# Substitutions in a minibinder against the trigger factor FKBP-type domain

The starting design was a 69-residue helical minibinder that lay against the FKBP-type PPIase domain of *Bradyrhizobium diazoefficiens* trigger factor, making contact through its second and third helices.

Target: GDRVTINFKGTINGEVFEGGTGEGIQVVIGSNTFIPGFEEQLTGIGAGETRTLKVSFPKNYMNDKLAGQPAEFETTATSIEAPQDI

Starting binder: SLIRMIDRLFAELERPASSDRARRQAARVAMLRYSRMLAESDEPAERANRHFKRLMRRLLRAEARRRRQ

Backbone model:
Amino acid sequence: GDRVTINFKGTINGEVFEGGTGEGIQVVIGSNTFIPGFEEQLTGIGAGETRTLKVSFPKNYMNDKLAGQPAEFETTATSIEAPQDI
Amino acid sequence: SLIRMIDRLFAELERPASSDRARRQAARVAMLRYSRMLAESDEPAERANRHFKRLMRRLLRAEARRRRQ
Repeated sequence: GDRVTINFKGTINGEVFEGGTGEGIQVVIGSNTFIPGFEEQLTGIGAGETRTLKVSFPKNYMNDKLAGQPAEFETTATSIEAPQDI
Repeated sequence: SLIRMIDRLFAELERPASSDRARRQAARVAMLRYSRMLAESDEPAERANRHFKRLMRRLLRAEARRRRQ
């Protein structure tokens, strides 16, 4: 799948949480390496497009304030690179 | 095991992390990838969580000896 560079701002109950903001993060659509649901919701995203991704932290996560919480990641694709098949 | 997966994850992320920005980027990737590891694992997470926290703190400290060689 496409390699997408994203900026994101994560919130839980409308509040930004420590470590939830990222810039220049690369992800490959379909890689299934990030928190479940994250890459799937980026399918078809265009450069400059912003989406609110809805995921949940696992209940056994190390931060009790995040564990089991639904989170929203306001995510902007800053660049998109198609897989190289040429 | 979760411990091995965590070690491998940080080995991958620390290699290119030569600036504060790169370390912050690596930390965000680590958070997202570890969350999937936990979601897919049946192992008790207590030891893995402590190990992950320790390595994350190491990654984010400016004085870590990541690329002094």

On binder helix 2, Met31 and Leu32 sat among the target's Phe8, Phe34, Phe38, Phe57 and Phe73, while Arg28 and Arg36 hydrogen-bonded to the target backbone. Binder Leu38 and helix 3 met the target loop spanning Pro58 to Met62.

All structures and effects on binding were computed, not measured. Each mutant was built on, and compared with, the best design so far, called the parent.

## Ser35Pro

Ser35Pro left predicted binding essentially unchanged. Proline kept serine's contacts with target Ile35 and Pro58 and added Phe57 and Tyr61. Nearby, binder Met31 gained a hydrogen bond to target Tyr61, but binder Leu32, Arg36 and Ala39 lost some packing. These shifts may have cancelled out, and serine was retained.

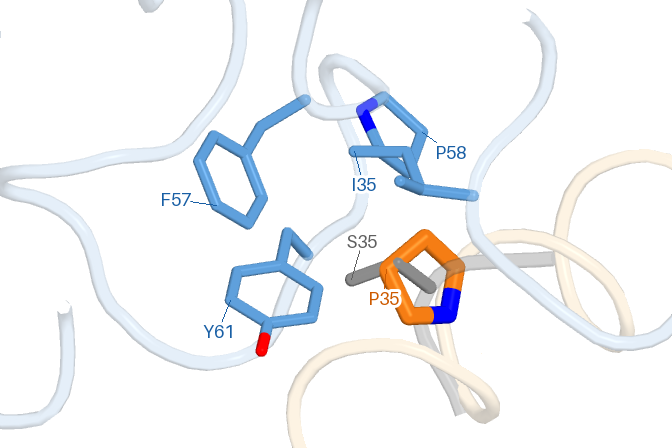
Ser35Pro beside target Ile35, Phe57, Pro58 and Tyr61, with the old side chain gray, the new one orange and target residues blue. Each close-up shows one of several predicted models, with close polar atoms joined by dashes; the description keeps to bonds found in a majority of the models.

## Tyr34His

With Tyr34His, predicted affinity decreased. Either ring only grazed target Tyr61 and Met62, so direct contacts explained little. Binder Met31 lost its contact with target Phe57, which may have contributed.

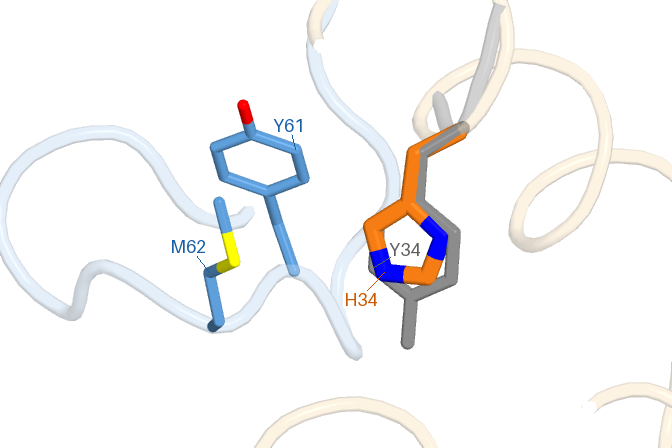
Tyr34His with target Tyr61 and Met62.

## Ala39Tyr

Ala39Tyr improved the modelled interface. On helix 2, alanine had reached only target Pro36. Tyrosine also lay against Phe57 and Pro58 and hydrogen-bonded to the backbone of Ser56 and Phe57. Aromatic rings stack well on prolines, and a hydroxyl at the tip probably suited the exposed backbone beyond them. This mutant became the parent.

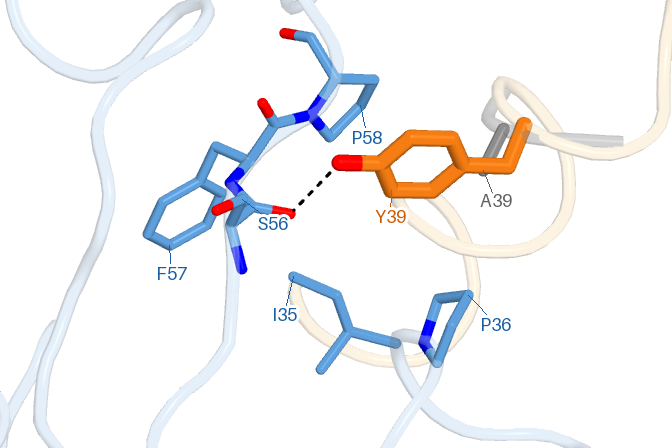
Ala39Tyr with target Pro36, Ser56, Phe57 and Pro58.

## Leu38Ser

Leu38Ser sharply reduced predicted binding. Leucine had nestled against target Pro58, Asn60 and Tyr61, whereas the mutant could not be placed reliably on the target. Serine was probably too small and polar to cover that surface.

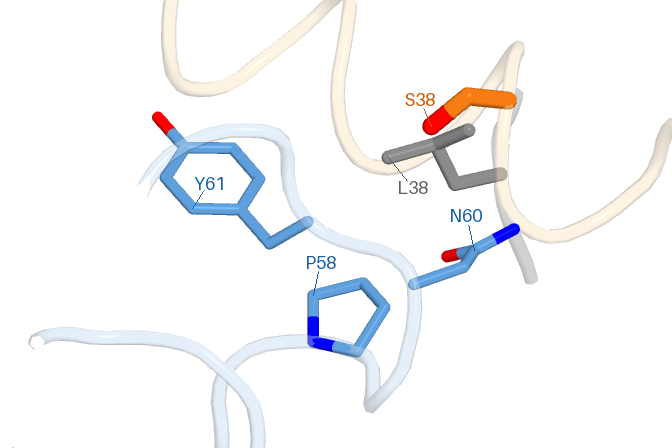
Leu38Ser with target Pro58, Asn60 and Tyr61.

## Tyr39Glu

Tyr39Glu came out behind in the prediction. Glutamate still touched target Pro36 and Pro58 but gave up the Phe57 packing and the backbone hydrogen bonds, and binder Met31 lost contact with target Phe73. A carboxylate offers neither a broad ring face nor a hydrogen-bond donor, which may explain the decline.

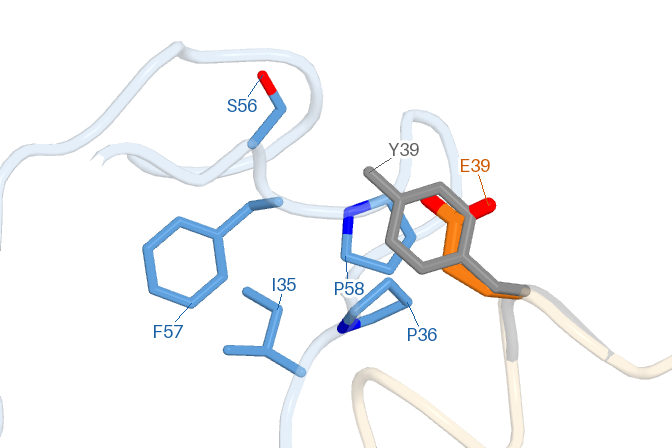
Tyr39Glu with target Pro36, Ser56, Phe57 and Pro58.

## Arg36Lys/Phe52Met

With Arg36Lys/Phe52Met, predicted affinity increased. Lysine kept the hydrogen bond to the backbone of target Asn32 and added one to its side chain, while losing the Phe34 backbone bond and Pro36 contact. On helix 3, methionine rested against target Met62 as phenylalanine had, and binder Lys53 regained a bond to that residue's backbone seen in the starting design. Either the new polar contact or a more pliable helix 3 surface could have helped, since neither substitution was tested alone. Both were carried into the new parent.

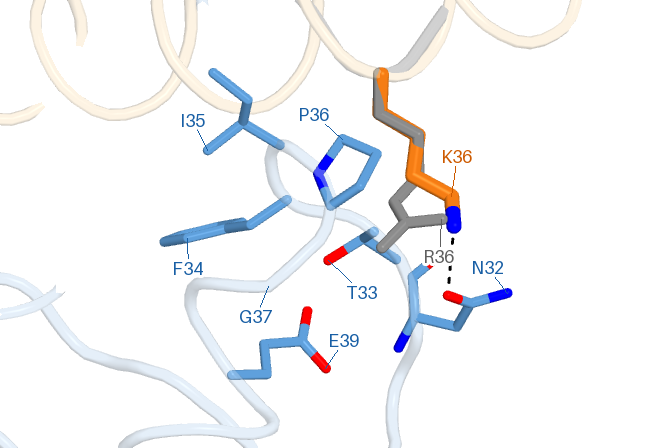
Arg36Lys with target Asn32, Thr33, Phe34 and Pro36.

## Leu32Met/Tyr34Ile

The modelled interface deteriorated badly with Leu32Met/Tyr34Ile, and no dependable pose emerged. Leucine had fitted among target Phe8, Phe34 and Phe38, its backbone bonded to that of Ile35, while tyrosine leaned on target Tyr61 in this parent. Both replacements were hydrophobic, suggesting that shape mattered at one or both sites.

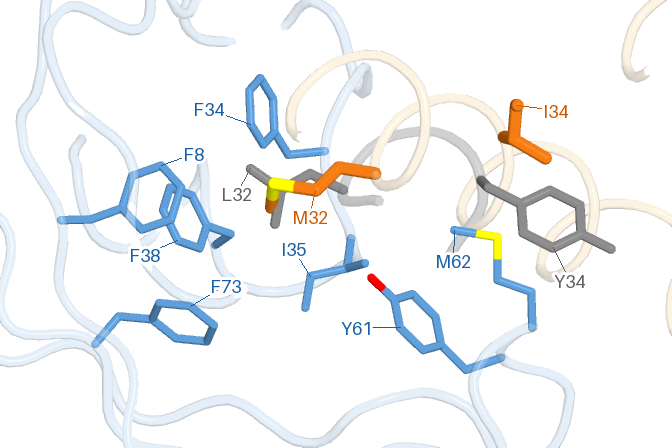
Leu32Met/Tyr34Ile with target Phe8, Phe34, Phe38 and Tyr61.

## Ala45Gln

Ala45Gln was predicted to impair binding severely. This helix 3 position touched target Asn60 before and after, and binder Tyr34 even gained contact with target Met62, so the contacts did not explain the drop. A larger side chain may have been awkward so near the loop.

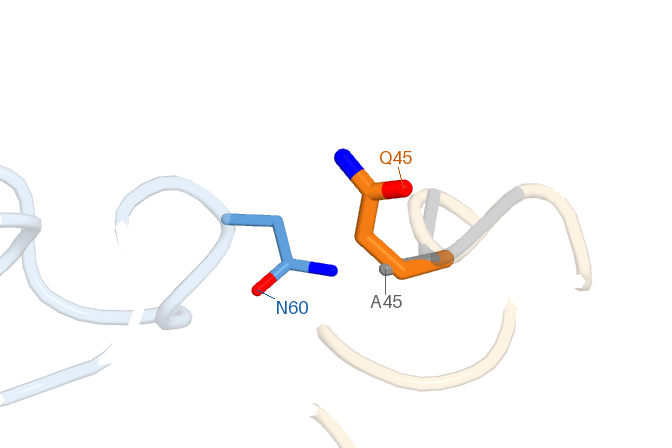
Ala45Gln beside target Asn60.

## Leu32Gln/Glu40Tyr

Leu32Gln/Glu40Tyr fell far behind in the prediction, leaving the binder's placement uncertain. Binder Glu40 had made no consistent target contact, whereas Leu32 had occupied the phenylalanine cluster. A polar amide in that greasy site was the likelier cause, although the tyrosine could not be ruled out.

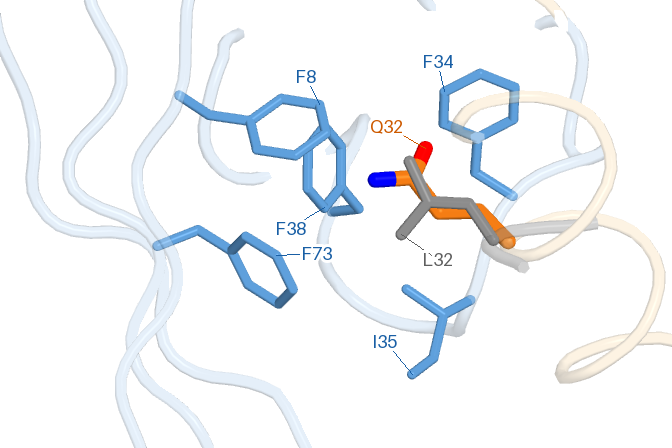
Leu32Gln laid onto the parent's pose, with target Phe8, Phe34, Phe38 and Phe73.

## Arg28Lys/Leu38Lys

Predicted affinity decreased steeply with Arg28Lys/Leu38Lys, which gave no trustworthy complex. Arginine had hydrogen-bonded to the backbone of target Gly19 and Thr21 and lain against Phe8 and Ile25. Lysine preserved its charge but not its flat, multi-donor group, while the other lysine put a charge where leucine had covered the target loop. Either could have been costly.

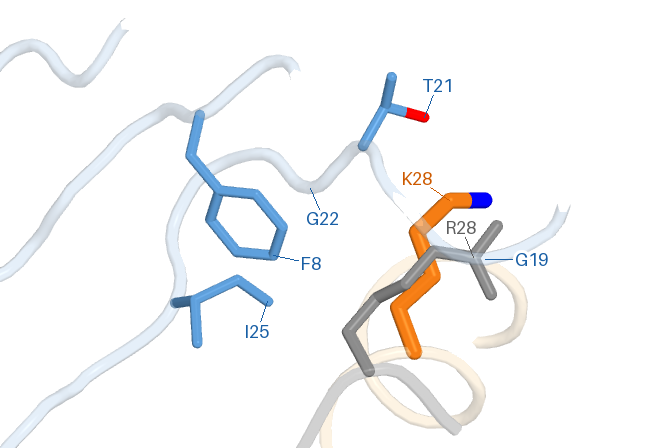
Arg28Lys with target Phe8, Gly19, Thr21 and Ile25.

## Tyr34Phe/Ala45Tyr

Tyr34Phe/Ala45Tyr greatly reduced predicted binding, and the new contacts could not be established. The first substitution removed a hydroxyl beside target Tyr61, and the second added a large ring beside Asn60. Crowding at binder position 45 would agree with Ala45Gln, but this pair did not isolate it.

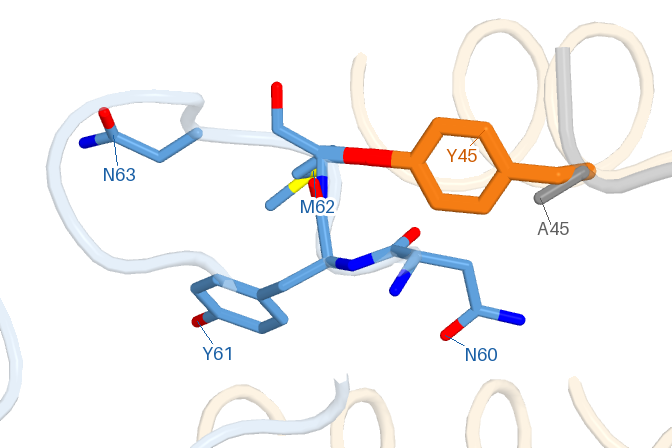
Ala45Tyr with target Asn60, Tyr61, Met62 and Asn63.

## Lys36Asn/Tyr39Ile

Lys36Asn/Tyr39Ile was predicted to impair binding. Asparagine held the backbone bond to target Asn32 and picked up Pro36, but lost the bond to the Asn32 side chain. Isoleucine touched target Pro36 and Pro58 without tyrosine's Phe57 packing or backbone bonds. That echoed Tyr39Glu, suggesting that touching the prolines was only part of tyrosine's contribution.

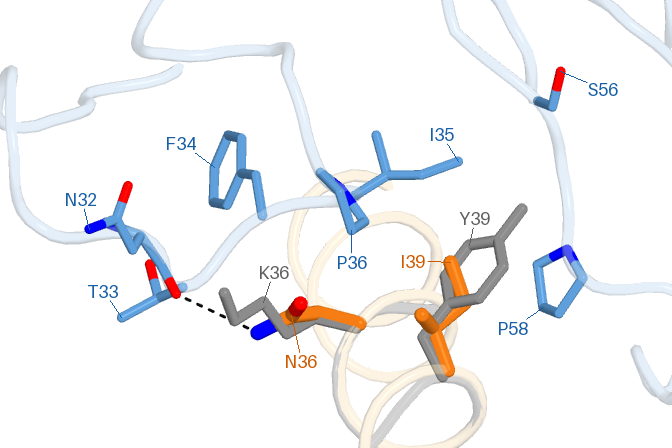
Lys36Asn/Tyr39Ile with target Asn32, Pro36, Ser56 and Pro58.

## Tyr34Trp/Leu38Met

With Tyr34Trp/Leu38Met, the modelled interface deteriorated severely and the pose became unreliable. Both original residues had touched target Tyr61. A bulkier ring, an unbranched replacement for leucine, or both may have spoiled the fit around it.

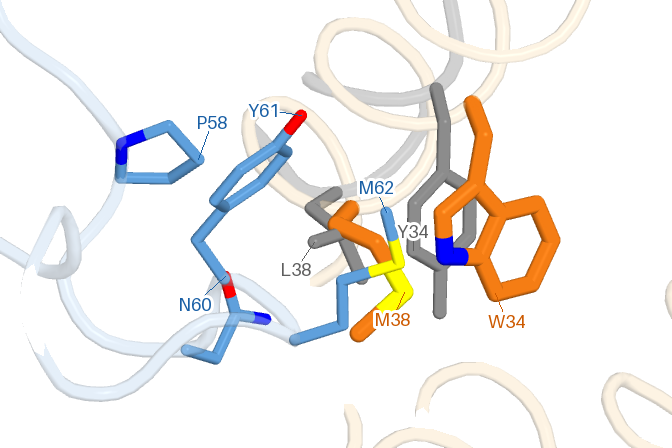
Tyr34Trp/Leu38Met with target Pro58, Asn60, Tyr61 and Met62.

## Arg33Met/Ala45Arg

The prediction put Arg33Met/Ala45Arg far behind the parent, with no well-defined arrangement on the target. Binder Arg33 had lain along target Thr33 and Phe34, and Ala45 against Asn60. Bulk at position 45 was again a plausible cause, though losing Arg33 may also have mattered.

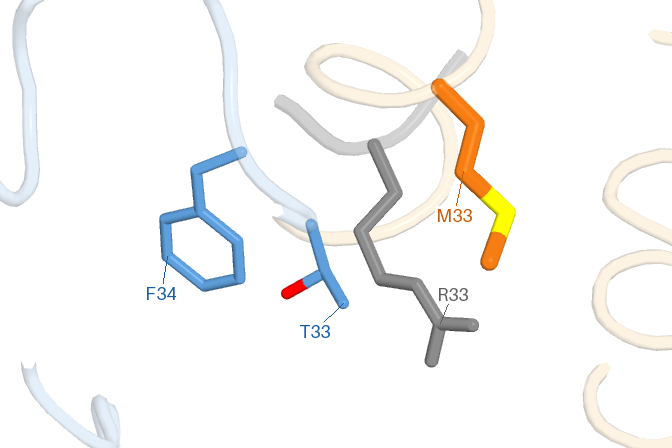
Arg33Met laid onto the parent's pose, with target Thr33 and Phe34.

## Ser35Asp

Ser35Asp caused a large decrease in predicted affinity, and no convincing pose remained. Serine had been tucked against target Ile35 and Pro58. Since proline had been tolerated in the starting design, burying a charge against these nonpolar residues seemed a better explanation than losing the hydroxyl.

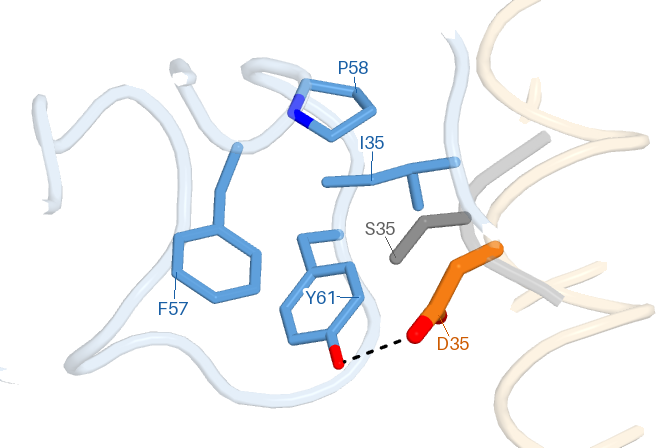
Ser35Asp with target Ile35, Phe57, Pro58 and Tyr61.

## Leu32Lys/Lys36Arg

Predicted binding was much reduced by Leu32Lys/Lys36Arg, leaving the contacts unresolved. Arginine at binder position 36 had sat against target Asn32 in earlier parents, so suspicion fell mainly on the charged lysine replacing leucine among the target's phenylalanines.

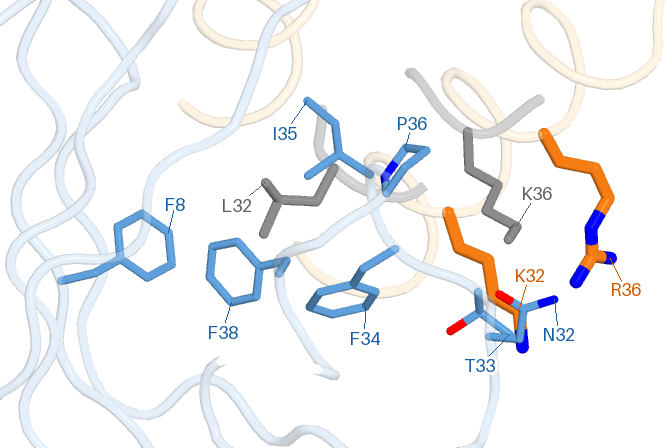
Leu32Lys/Lys36Arg laid onto the parent's pose, with target Phe8, Asn32, Phe34 and Phe38.

## The resulting design

The best design carried Arg36Lys/Ala39Tyr/Phe52Met and came out far ahead of the start in the prediction, with a confidently modelled interface.

Final binder: SLIRMIDRLFAELERPASSDRARRQAARVAMLRYSKMLYESDEPAERANRHMKRLMRRLLRAEARRRRQ

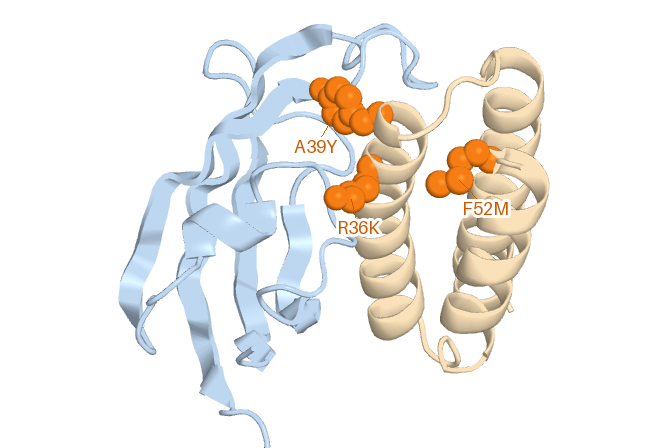
The final complex, with the target pale blue, the binder pale orange and the Arg36Lys/Ala39Tyr/Phe52Met side chains as orange spheres.

## What this target wants from a binder

The predictions favored a hydrophobic center on helix 2, with binder Met31 and Leu32 against the target's phenylalanines and Leu38 against its Pro58 loop. The clearest gain came from tyrosine at binder position 39, which combined ring packing with backbone hydrogen bonds. Around that center, they favored binder Tyr34, a compact uncharged residue at 35, a small one at 45, and Lys36 with Met52 as a pair. Binder Gln25, Arg28, Asn49 and Lys53 supplied hydrogen bonds to the target backbone, though none was varied alone.

The predictions argued against a negative charge at binder positions 35 or 39, histidine at 34, a small polar residue at 38 and bulk at 45. Every mutant that replaced Leu32 or Leu38 fared much worse, even with methionine, although only Leu38Ser isolated the effect.